Client: How does a nanobody grip a surface where acidic side chains sit among hydrophobic ones, spread over helices and loops? That is the problem at this site on a bacterial carboxymuconolactone decarboxylase.

The target: MSSGADFSDRVSSRVEIGYPDFATLPAQVREKFENLPTKVNFFRMMGYSPGTFVEIIDLTNAIFKNLTLKDYHKELLVLSVAAYADATYEWEQHVSVAQAAGVREEQFVAIAEARLDDRDAFVEDERILLRFAHAILDKGKAPGVLFKRALDHFSVQELADAMIVIGYYRMLSGFIQTFDLPIDPQQDGTWTKGL

The starting nanobody: QVQLQESGGGLVQPGGSLRLSCAASGRIRVIVALGWFRQAPGKGREFVASIRRSDGSTDYTDSVKGRFTISRDNAKNTMYLQMNNLKPEDTATYYCARILATRPGGGGPYHLHWGQGTQVTVSS

The two are predicted to dock like this:
């Protein structure tokens, strides 16, 4: 029986895995890594799958730049996946991105509390999108009635994008939590002062 | 629904001590830290102390450093603020809060969920 105590340090049985040595990896992997604008911990650790490294980076870029689904809806999905998986790394990396895309404070709180039907936080198309994501995460598919309702608000292309985002960030959360990646260093103290 | 319940406030003489407790109930996911804030009459809420979920690191506002200690008890799902050498300036309503994130580059909103507060009064 798990209660997921929120104050706890996750009582850690951490397996400590160092980052891979990119100097030992194929040249195209090394070059792709060296050309990254920011070498966040997730990308560094992905060097342990050198056979997918280039493609994972390119897919990440496509998710940020090439979707038909709007950035606002994509970020609602990313936060929903992170909350579902209790993936603090994923959540923290996307707070500023989601805020810049227009996600409001009450929506962050509602997603974190799994209040996906909150009528004060979300309008109808947003609630349907979050239910669509939850069904896929929880049951492996969106039931046909829910999928038909989602199609009243989103194109097939937008929903295909949504499914890619959901699956991609679910895979990320599993990787991040299994490898126990530390949060990237950036902002200690600033969030305590800007109330 | 998450609920935060503060307790342990009271009336104390200058130089005295109090220990505040914050018990959490319900399922809370994706938090960065827990913290204590306080509000004196006629003033806005100010940050007092925080403890980070991921590594247990702590932060304090300057006026309480060396006097206050934040800690947690994982078995009880409870956070504490030990307040020593209390001064009249520490008189306030103290709130615990859930911290979900801050904006990069400073000054962004916290995504907070507040308790009801507990009164601390330091007077002769």
């Amino acid at each position: 029986m798990s209660s997921g105590a929120d104050f706890s340090d996750r009582v850690s049985s951490r397996v400590e895995i160092g980052y891979p040595d990119f100097a030992t990896l194929p040249a195209q992997v090394r070059e792709k890594f060296e050309n990254l604008p920011t070498k966040v911990n997730f990308f560094r650790m992905m060097g342990y799958s050198p056979g997918t490294f280039v493609e994972i980076i390119d897919l990440t870029n496509a998710i940020f730049k090439n979707l038909t689904l709007k950035d606002y809806h994509k970020e609602l999905l990313v936060l929903s996946v992170a909350a579902y998986a209790d993936a603090t790394y994923e959540w923290e990396q996307h707070v500023s991105v989601a805020q810049a895309a227009g996600v409001r404070e009450e929506q962050f709180v509602a997603i974190a509390e799994a209040r996906l039907d909150d009528r004060d936080a979300f309008v109808e198309d947003e609630r349907i999108l979050l239910r669509f994501a939850h069904a896929i995460l929880d049951k492996g598919k969106a039931p046909g009635v829910l999928f038909k309702r989602a199609l009243d608000h989103f194109s097939v292309q937008e929903l295909a994008d949504a499914m890619i985002v959901i699956g991609y960030y679910r895979m990320l959360s599993g990787f991040i939590q299994t490898f126990d990646l530390p949060i990237d260093p950036q902002q200690d103290g600033t969030w305590t002062k800007g109330l | 629904q998450v609920q935060l319940q503060e307790s342990g406030g009271g009336l104390v003489q200058p130089g005295g001590s109090l220990r505040l407790s914050c018990a959490a109930s319900g399922r809370i996911r994706v938090i960065v830290a827990l913290g204590w804030f306080r509000q004196a009459p006629g003033k806005g809420r100010e940050f007092v102390a925080s403890i980070r979920r991921s590594d247990g690191s702590t932060d304090y506002t300057d006026s309480v450093k060396g006097r206050f200690t934040i800690s947690r008890d994982n078995a009880k799902n409870t956070m504490y603020l030990q307040m020593n050498n209390l001064k009249p300036e520490d008189t306030a309503t103290y709130y615990c809060a859930r911290i979900l994130a801050t904006r990069p580059g400073g000054g962004g909103p916290y995504h907070l969920h507040w308790g009801q507060g507990t009164q601390v009064t330091v007077s002769s």

Consultant: It has to cover nonpolar surface without stranding charges away from water or a partner. Every structure and binding outcome here is computed, and none is measured. Numbering is sequential along each chain, with no antibody scheme. Each trial makes swaps in the nanobody and is compared with the baseline, the best design so far.

Client: Binder A33 rests on target W191, while P104 and Y110 graze target S96 and E105, respectively. Would A33Y+P104T+Y110R be a gain or a loss for binding?

Consultant: A predicted loss. The nanobody has no reliable placement. Tyrosine may be too bulky for alanine's space, but the three swaps cannot be separated.

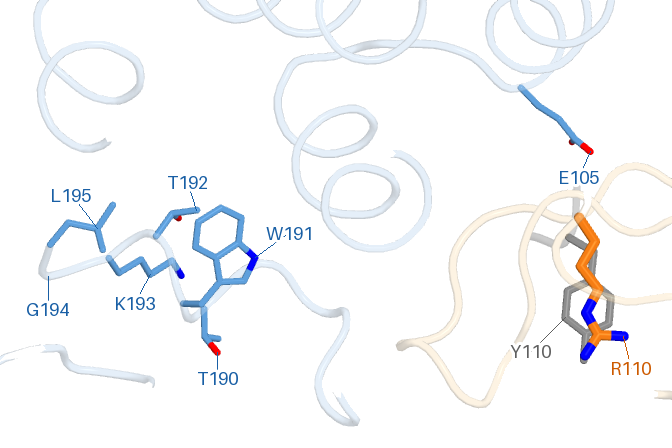
Y110R near target E105 and W191, with the old side chain gray, the new one orange and target residues blue. Dashes in these pictures mark polar contacts in a single prediction; the text goes by what most predictions agree on, which may be fewer bonds.

Client: In CDR3, L112 only brushes target E105. What is the expected outcome of L112V?

Consultant: Probably unchanged binding. Valine makes no lasting contact, the pose shifts, and binder I28 lets go of target D6. Those contacts seem dispensable, and the baseline stays.

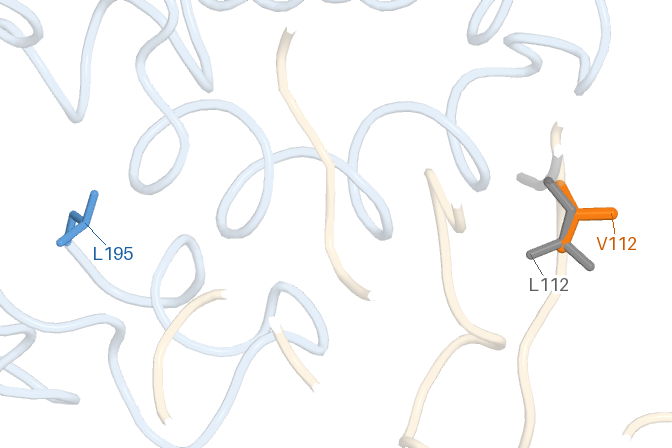
L112V with target L195.

Client: In CDR1, R29 hydrogen-bonds to the backbone of target Y84 and lies against target D86, while L34 meets target F7. Binder G107 skims target G194. Up, down, or flat after R29E+L34K+G107S?

Consultant: Down, in the prediction, with no trustworthy pose. Glutamate near an aspartate and lysine against a phenyl ring are both plausible penalties.

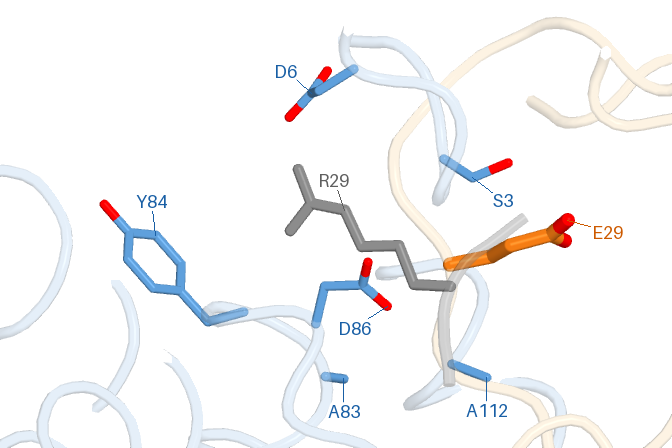
R29E near target Y84 and D86.

Client: And the verdict on R29I alone, replacing that same arginine beside target Y84 and D86?

Consultant: Predicted neutral, so it is not kept. Isoleucine meets target A112 in a shifted pose. Binder R53 gains a hydrogen bond to target T88, and R103 a salt bridge to target E105, perhaps offsetting lost CDR1 contacts with target D6 and D86.

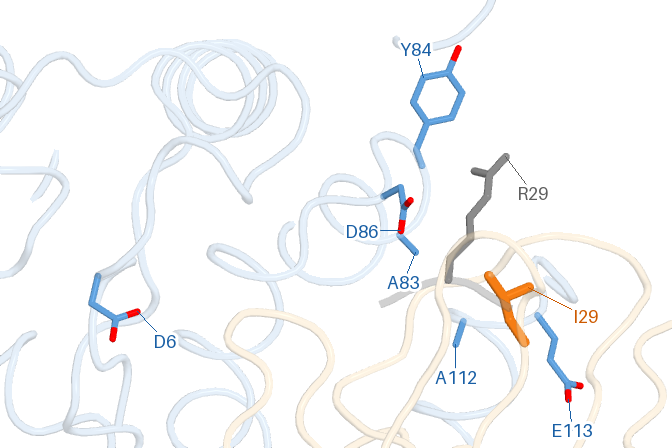
R29I near target Y84, D86 and A112.

Client: Binder I28 holds target D6, R53 pairs with target D86 but sits near the like-charged target R10, and T102 leans on target W191. Is I28Y+R53K+T102Q a gain or a loss?

Consultant: Neither, as modelled. The pose moves and Y28 finds no stable partner, but K53 hydrogen-bonds to target T88 and the Q102 backbone to target Q99. New CDR3 contacts may balance those lost in CDR1.

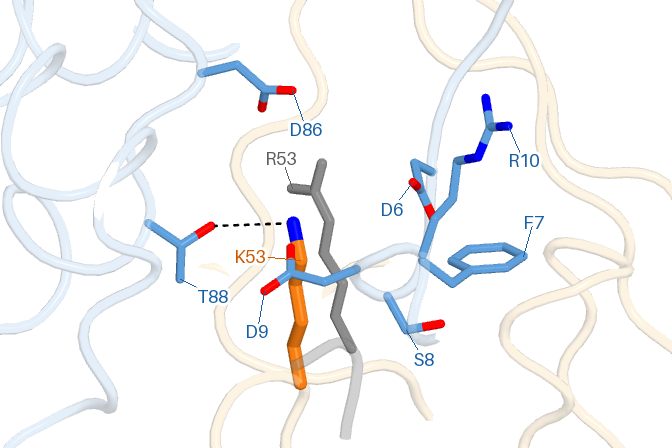
R53K near target R10, D86 and T88.

Client: In CDR1, V30 nestles among target A83, D86, W91 and A112, with a backbone hydrogen bond to that aspartate. What should I expect from V30I?

Consultant: Probably improved binding, and this becomes the baseline. Isoleucine keeps the packing against target A83, D86 and W91, though the pose shifts and some CDR1 hydrogen bonds disappear. Its extra carbon may fill this largely nonpolar niche better, but the contacts alone do not explain the gain.

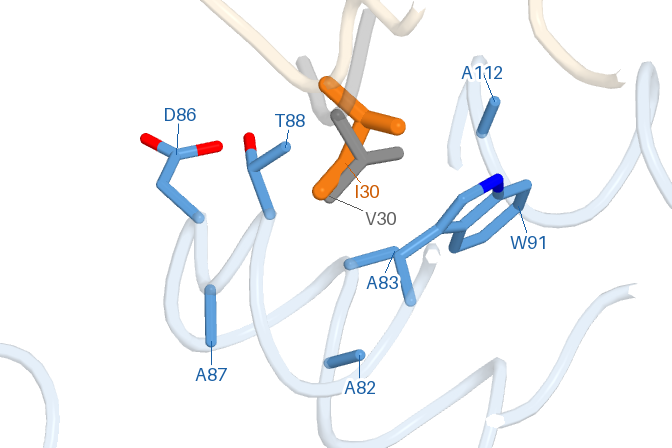
V30I among target A83, D86, W91 and A112.

Client: Binder L100 now lies on target V109 and A112, its backbone bonded to target W91. Y110 covers target E105 and F108, and L112 meets target V109 and E113. Up, down, or flat after L100K+Y110D+L112I?

Consultant: Predicted binding is far down, and no dependable pose emerges. Likely causes are a lysine charge on a hydrophobic patch and an aspartate beside target E105, though neither is tested alone.

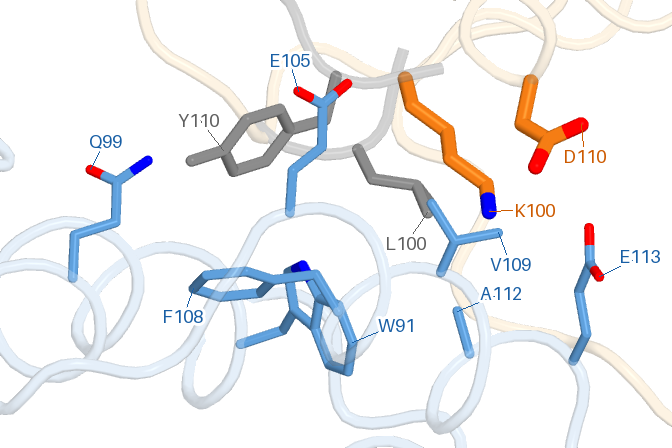
L100K+Y110D near target W91, E105, F108 and V109.

Client: What is the verdict on Y110N alone, taking that ring off target E105 and F108?

Consultant: Neutral, by prediction. The N110 backbone hydrogen-bonds to target E105, while binder R98 and R103 gain salt bridges to target E113 and E105. The ring appears replaceable when other contacts compensate.

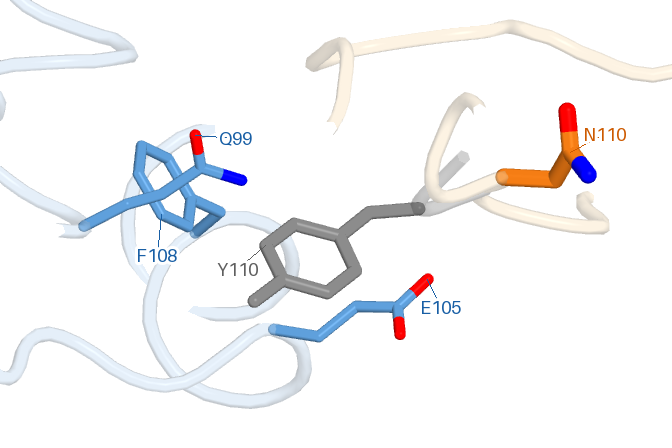
Y110N with target Q99, E105 and F108.

Client: In this baseline, R29 just reaches target D86, I30 sits against target A83, D86 and W91, and R53 bonds to target T88. Would R29W+I30V+R53L be a gain or a loss?

Consultant: A computed loss. In a shifted pose, W29 lies against target D86, V30 keeps the same neighbours, and L53 has no lasting partner. Undoing V30I probably costs something, and losing the arginine's hydrogen bond may too.

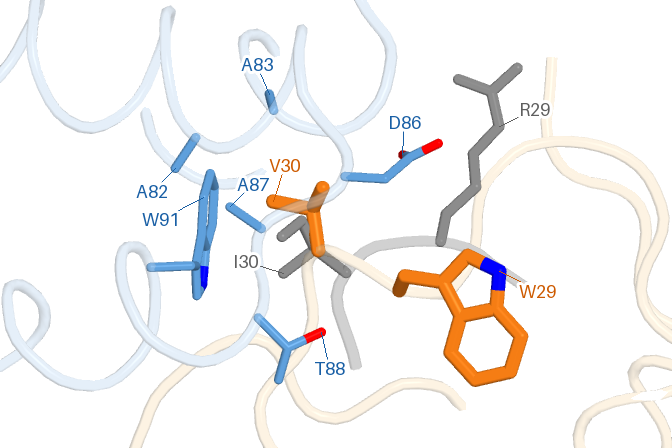
R29W+I30V near target A83, D86 and W91.

Client: Binder R53 bonds to target T88, L100 engages target W91, V109 and A112, and A101 touches target V95. What is the expected outcome of R53K+L100P+A101W?

Consultant: Probably diminished binding, with no convincing placement. Proline lacks an amide hydrogen and restricts the backbone, which could break the bond to target W91. Tryptophan may also crowd target V95.

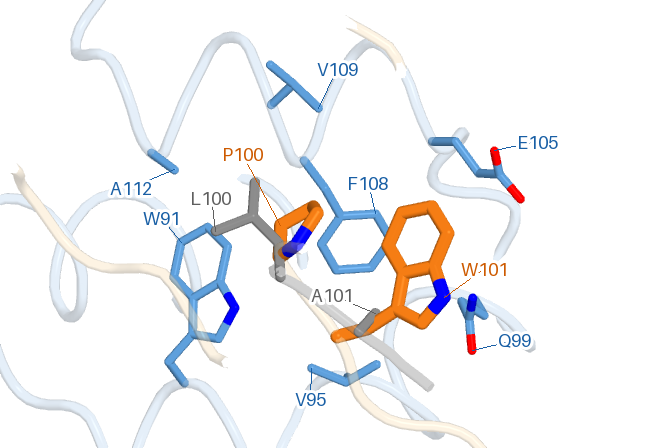
L100P+A101W near target W91, V95 and V109.

Client: In CDR2, S54 rests on target I183. In CDR3, T102 grazes target V95 and Y110 covers target E105 and F108. Up, down, or flat after S54G+T102G+Y110H?

Consultant: Down, as predicted. G54 loses its contact, G102 still grazes target V95, and H110 only brushes target E105. Reduced packing without compensation, along with floppier loops, could account for it.

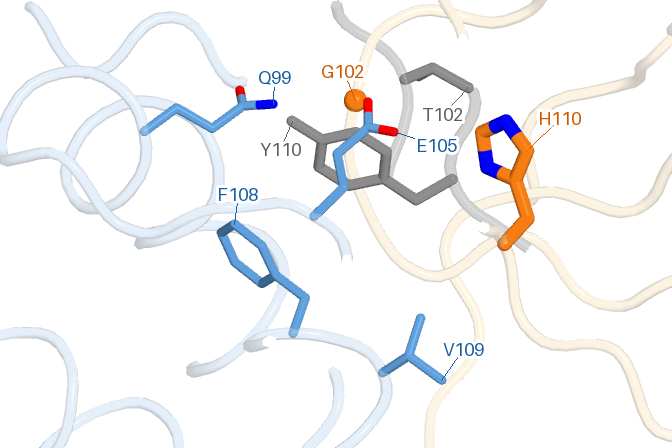
T102G+Y110H near target Q99, E105 and F108.

Client: In CDR3, R103 hardly reaches target Q99. Verdict on R103Y?

Consultant: Neutral in the model. Tyrosine lies against target Q99 and hydrogen-bonds to it, and binder G26 and R53 gain contacts along the target's N-terminal loop. Why these additions bring no benefit is unclear.

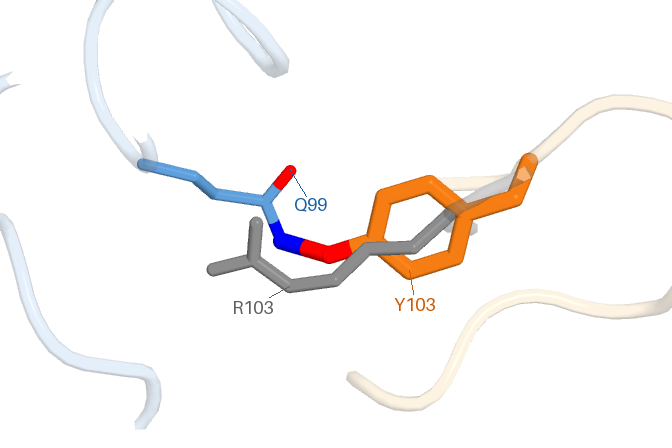
R103Y with target Q99.

Client: Would R103S, shortening that same side chain near target Q99, be a gain or a loss?

Consultant: Neither is predicted. Serine has no regular partner, and binder A101 slips off target V95. This suggests that neither the arginine nor that alanine contact contributes much.

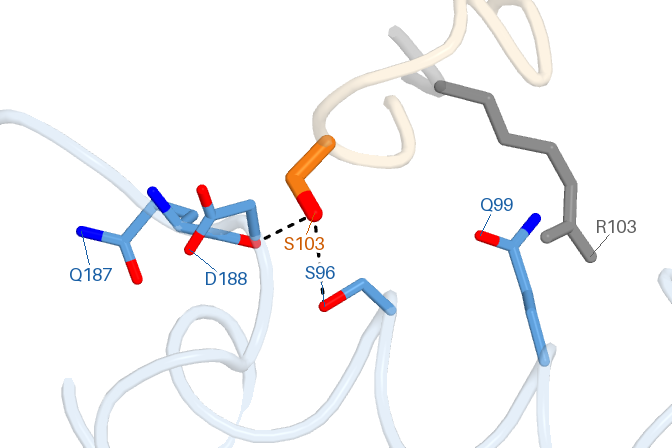
R103S near target S96, Q99 and D188.

Client: Back to binder S54, against target I183. What do you expect of S54N?

Consultant: Probably unchanged binding. Asparagine keeps that contact, and binder N77 picks up target A5. Either small polar residue seems to serve, so the baseline still carries only V30I.

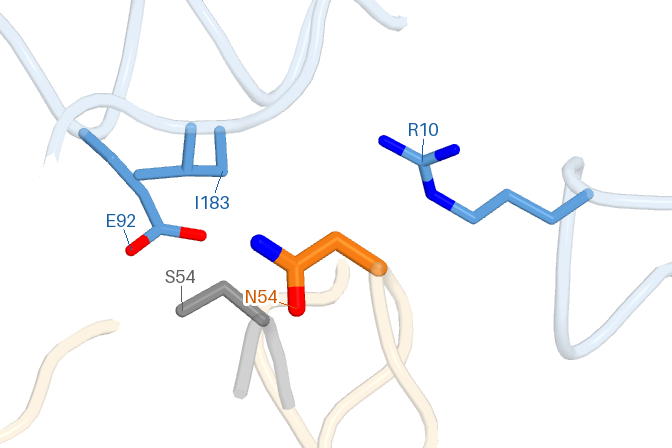
S54N near target R10, E92 and I183.

Client: Binder I31 skims target T88, S54 meets target I183, and P104 has no consistent partner. Up, down, or flat after I31V+S54D+P104S?

Consultant: Up, by prediction, and all three join the baseline. The pose shifts: V31 brushes target D6 and T88, S104 brushes target Q187 and D188, and Y110 gains a hydrogen bond to target Q99. D54 stays on target I183 but approaches the like-charged target E92. Removing proline may let CDR3 settle better, though no single swap can take the credit.

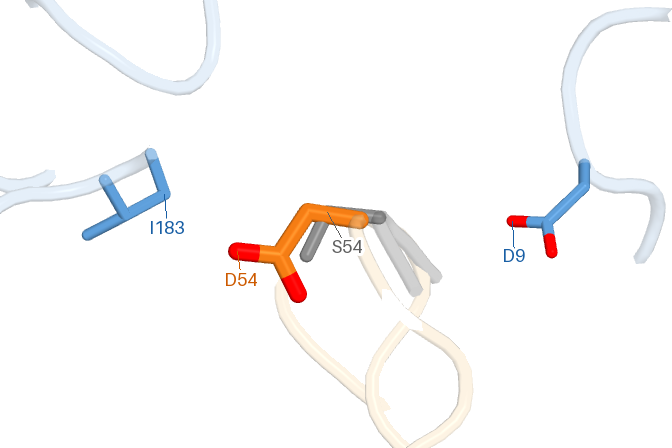
S54D near target D9 and I183, with the old binder laid onto the new pose.

Client: Binder I30 sits against target A83, D86 and W91, D54 is by target I183 and E92, and L112 lightly touches target E105 and V109. Verdict on I30V+D54T+L112F?

Consultant: Predicted detrimental. T54 keeps target I183 without the charge conflict, F112 holds nothing steadily, and V30 even adds target A112 and a backbone bond to target D86. The contacts do not explain the drop, but it fits the earlier preference for isoleucine at position 30.

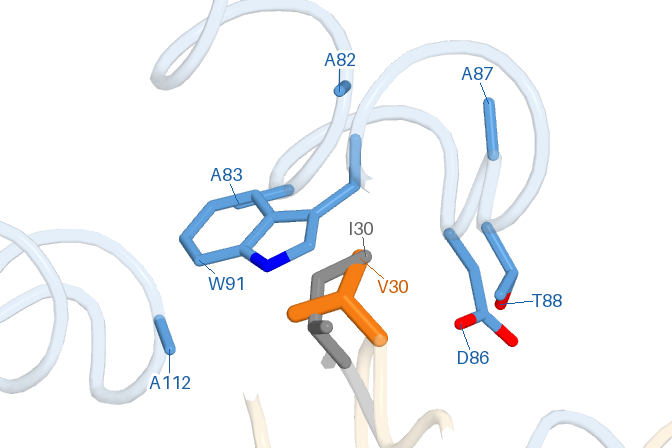
I30V among target A83, D86, W91 and A112.

Client: Binder V32 lies against target E92, A101 touches target V95, and R103 now has no steady partner. Would V32I+A101G+R103P be a gain or a loss?

Consultant: A predicted gain, and all three are kept. I32 reaches target W91 as well as E92. G101 eases away from target V95, while P103 settles on it and on target Q99. Binder R27 gains a salt bridge to target D86, the S104 backbone bonds to target S96, and D54 escapes target E92. Glycine and proline may reshape the loop while isoleucine adds packing, but their shares are unknown.

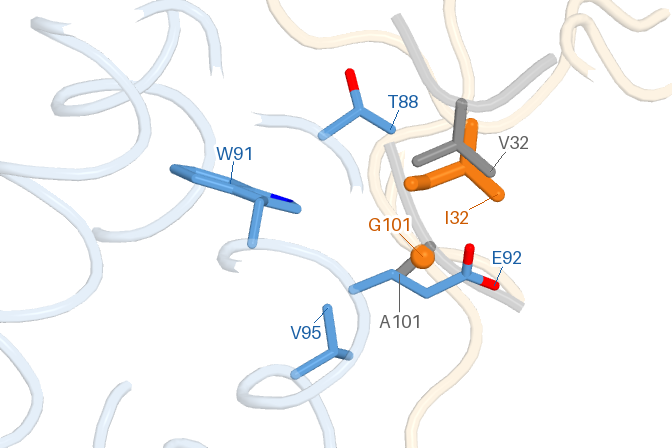
V32I+A101G near target W91, E92 and V95.

Client: Which design comes out best overall?

Consultant: That one, carrying V30I+I31V+V32I+S54D+A101G+R103P+P104S. Its predicted binding is far better than the starting design's, and its interface is modelled with confidence.

Its sequence: QVQLQESGGGLVQPGGSLRLSCAASGRIRIVIALGWFRQAPGKGREFVASIRRDDGSTDYTDSVKGRFTISRDNAKNTMYLQMNNLKPEDTATYYCARILGTPSGGGGPYHLHWGQGTQVTVSS

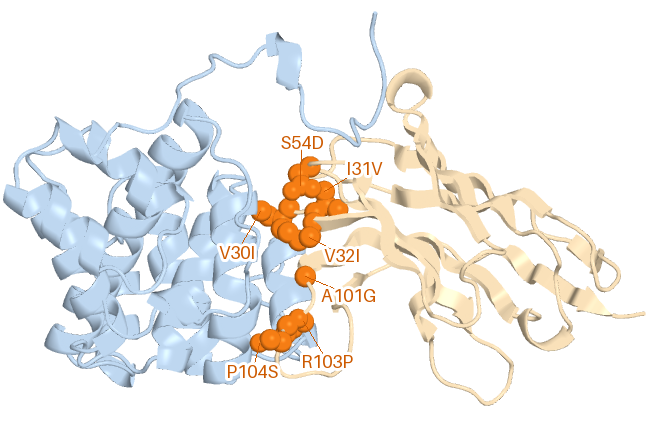
The whole final complex, with the target pale blue, the binder pale orange and side chains that differ from the start as orange spheres.

Client: So what does this target want from a binder?

Consultant: The predictions favor a hydrophobic core around target W91: binder I30, I32 and L100, the last also covering target V109 and A112 and making a backbone hydrogen bond. Only isoleucine at 30 is shown to help by itself. Further out, binder P103 covers target V95 and Q99, while I28, L34 and framework residues surround target F7. Polar partners complete the interface, with binder R27 and R52 pairing with target D86 and E92, and S104 and Y110 bonding to target S96 and Q99.

Binder positions 29, 54, 103, 110 and 112 tolerate the single swaps tried. The predictions disfavor returning to valine at 30. On the weaker evidence of combined swaps, they also argue against lysine at 34 or 100, proline at 100, acids at 29 or 110 beside the target's own acids, and large aromatics at 33 or 101.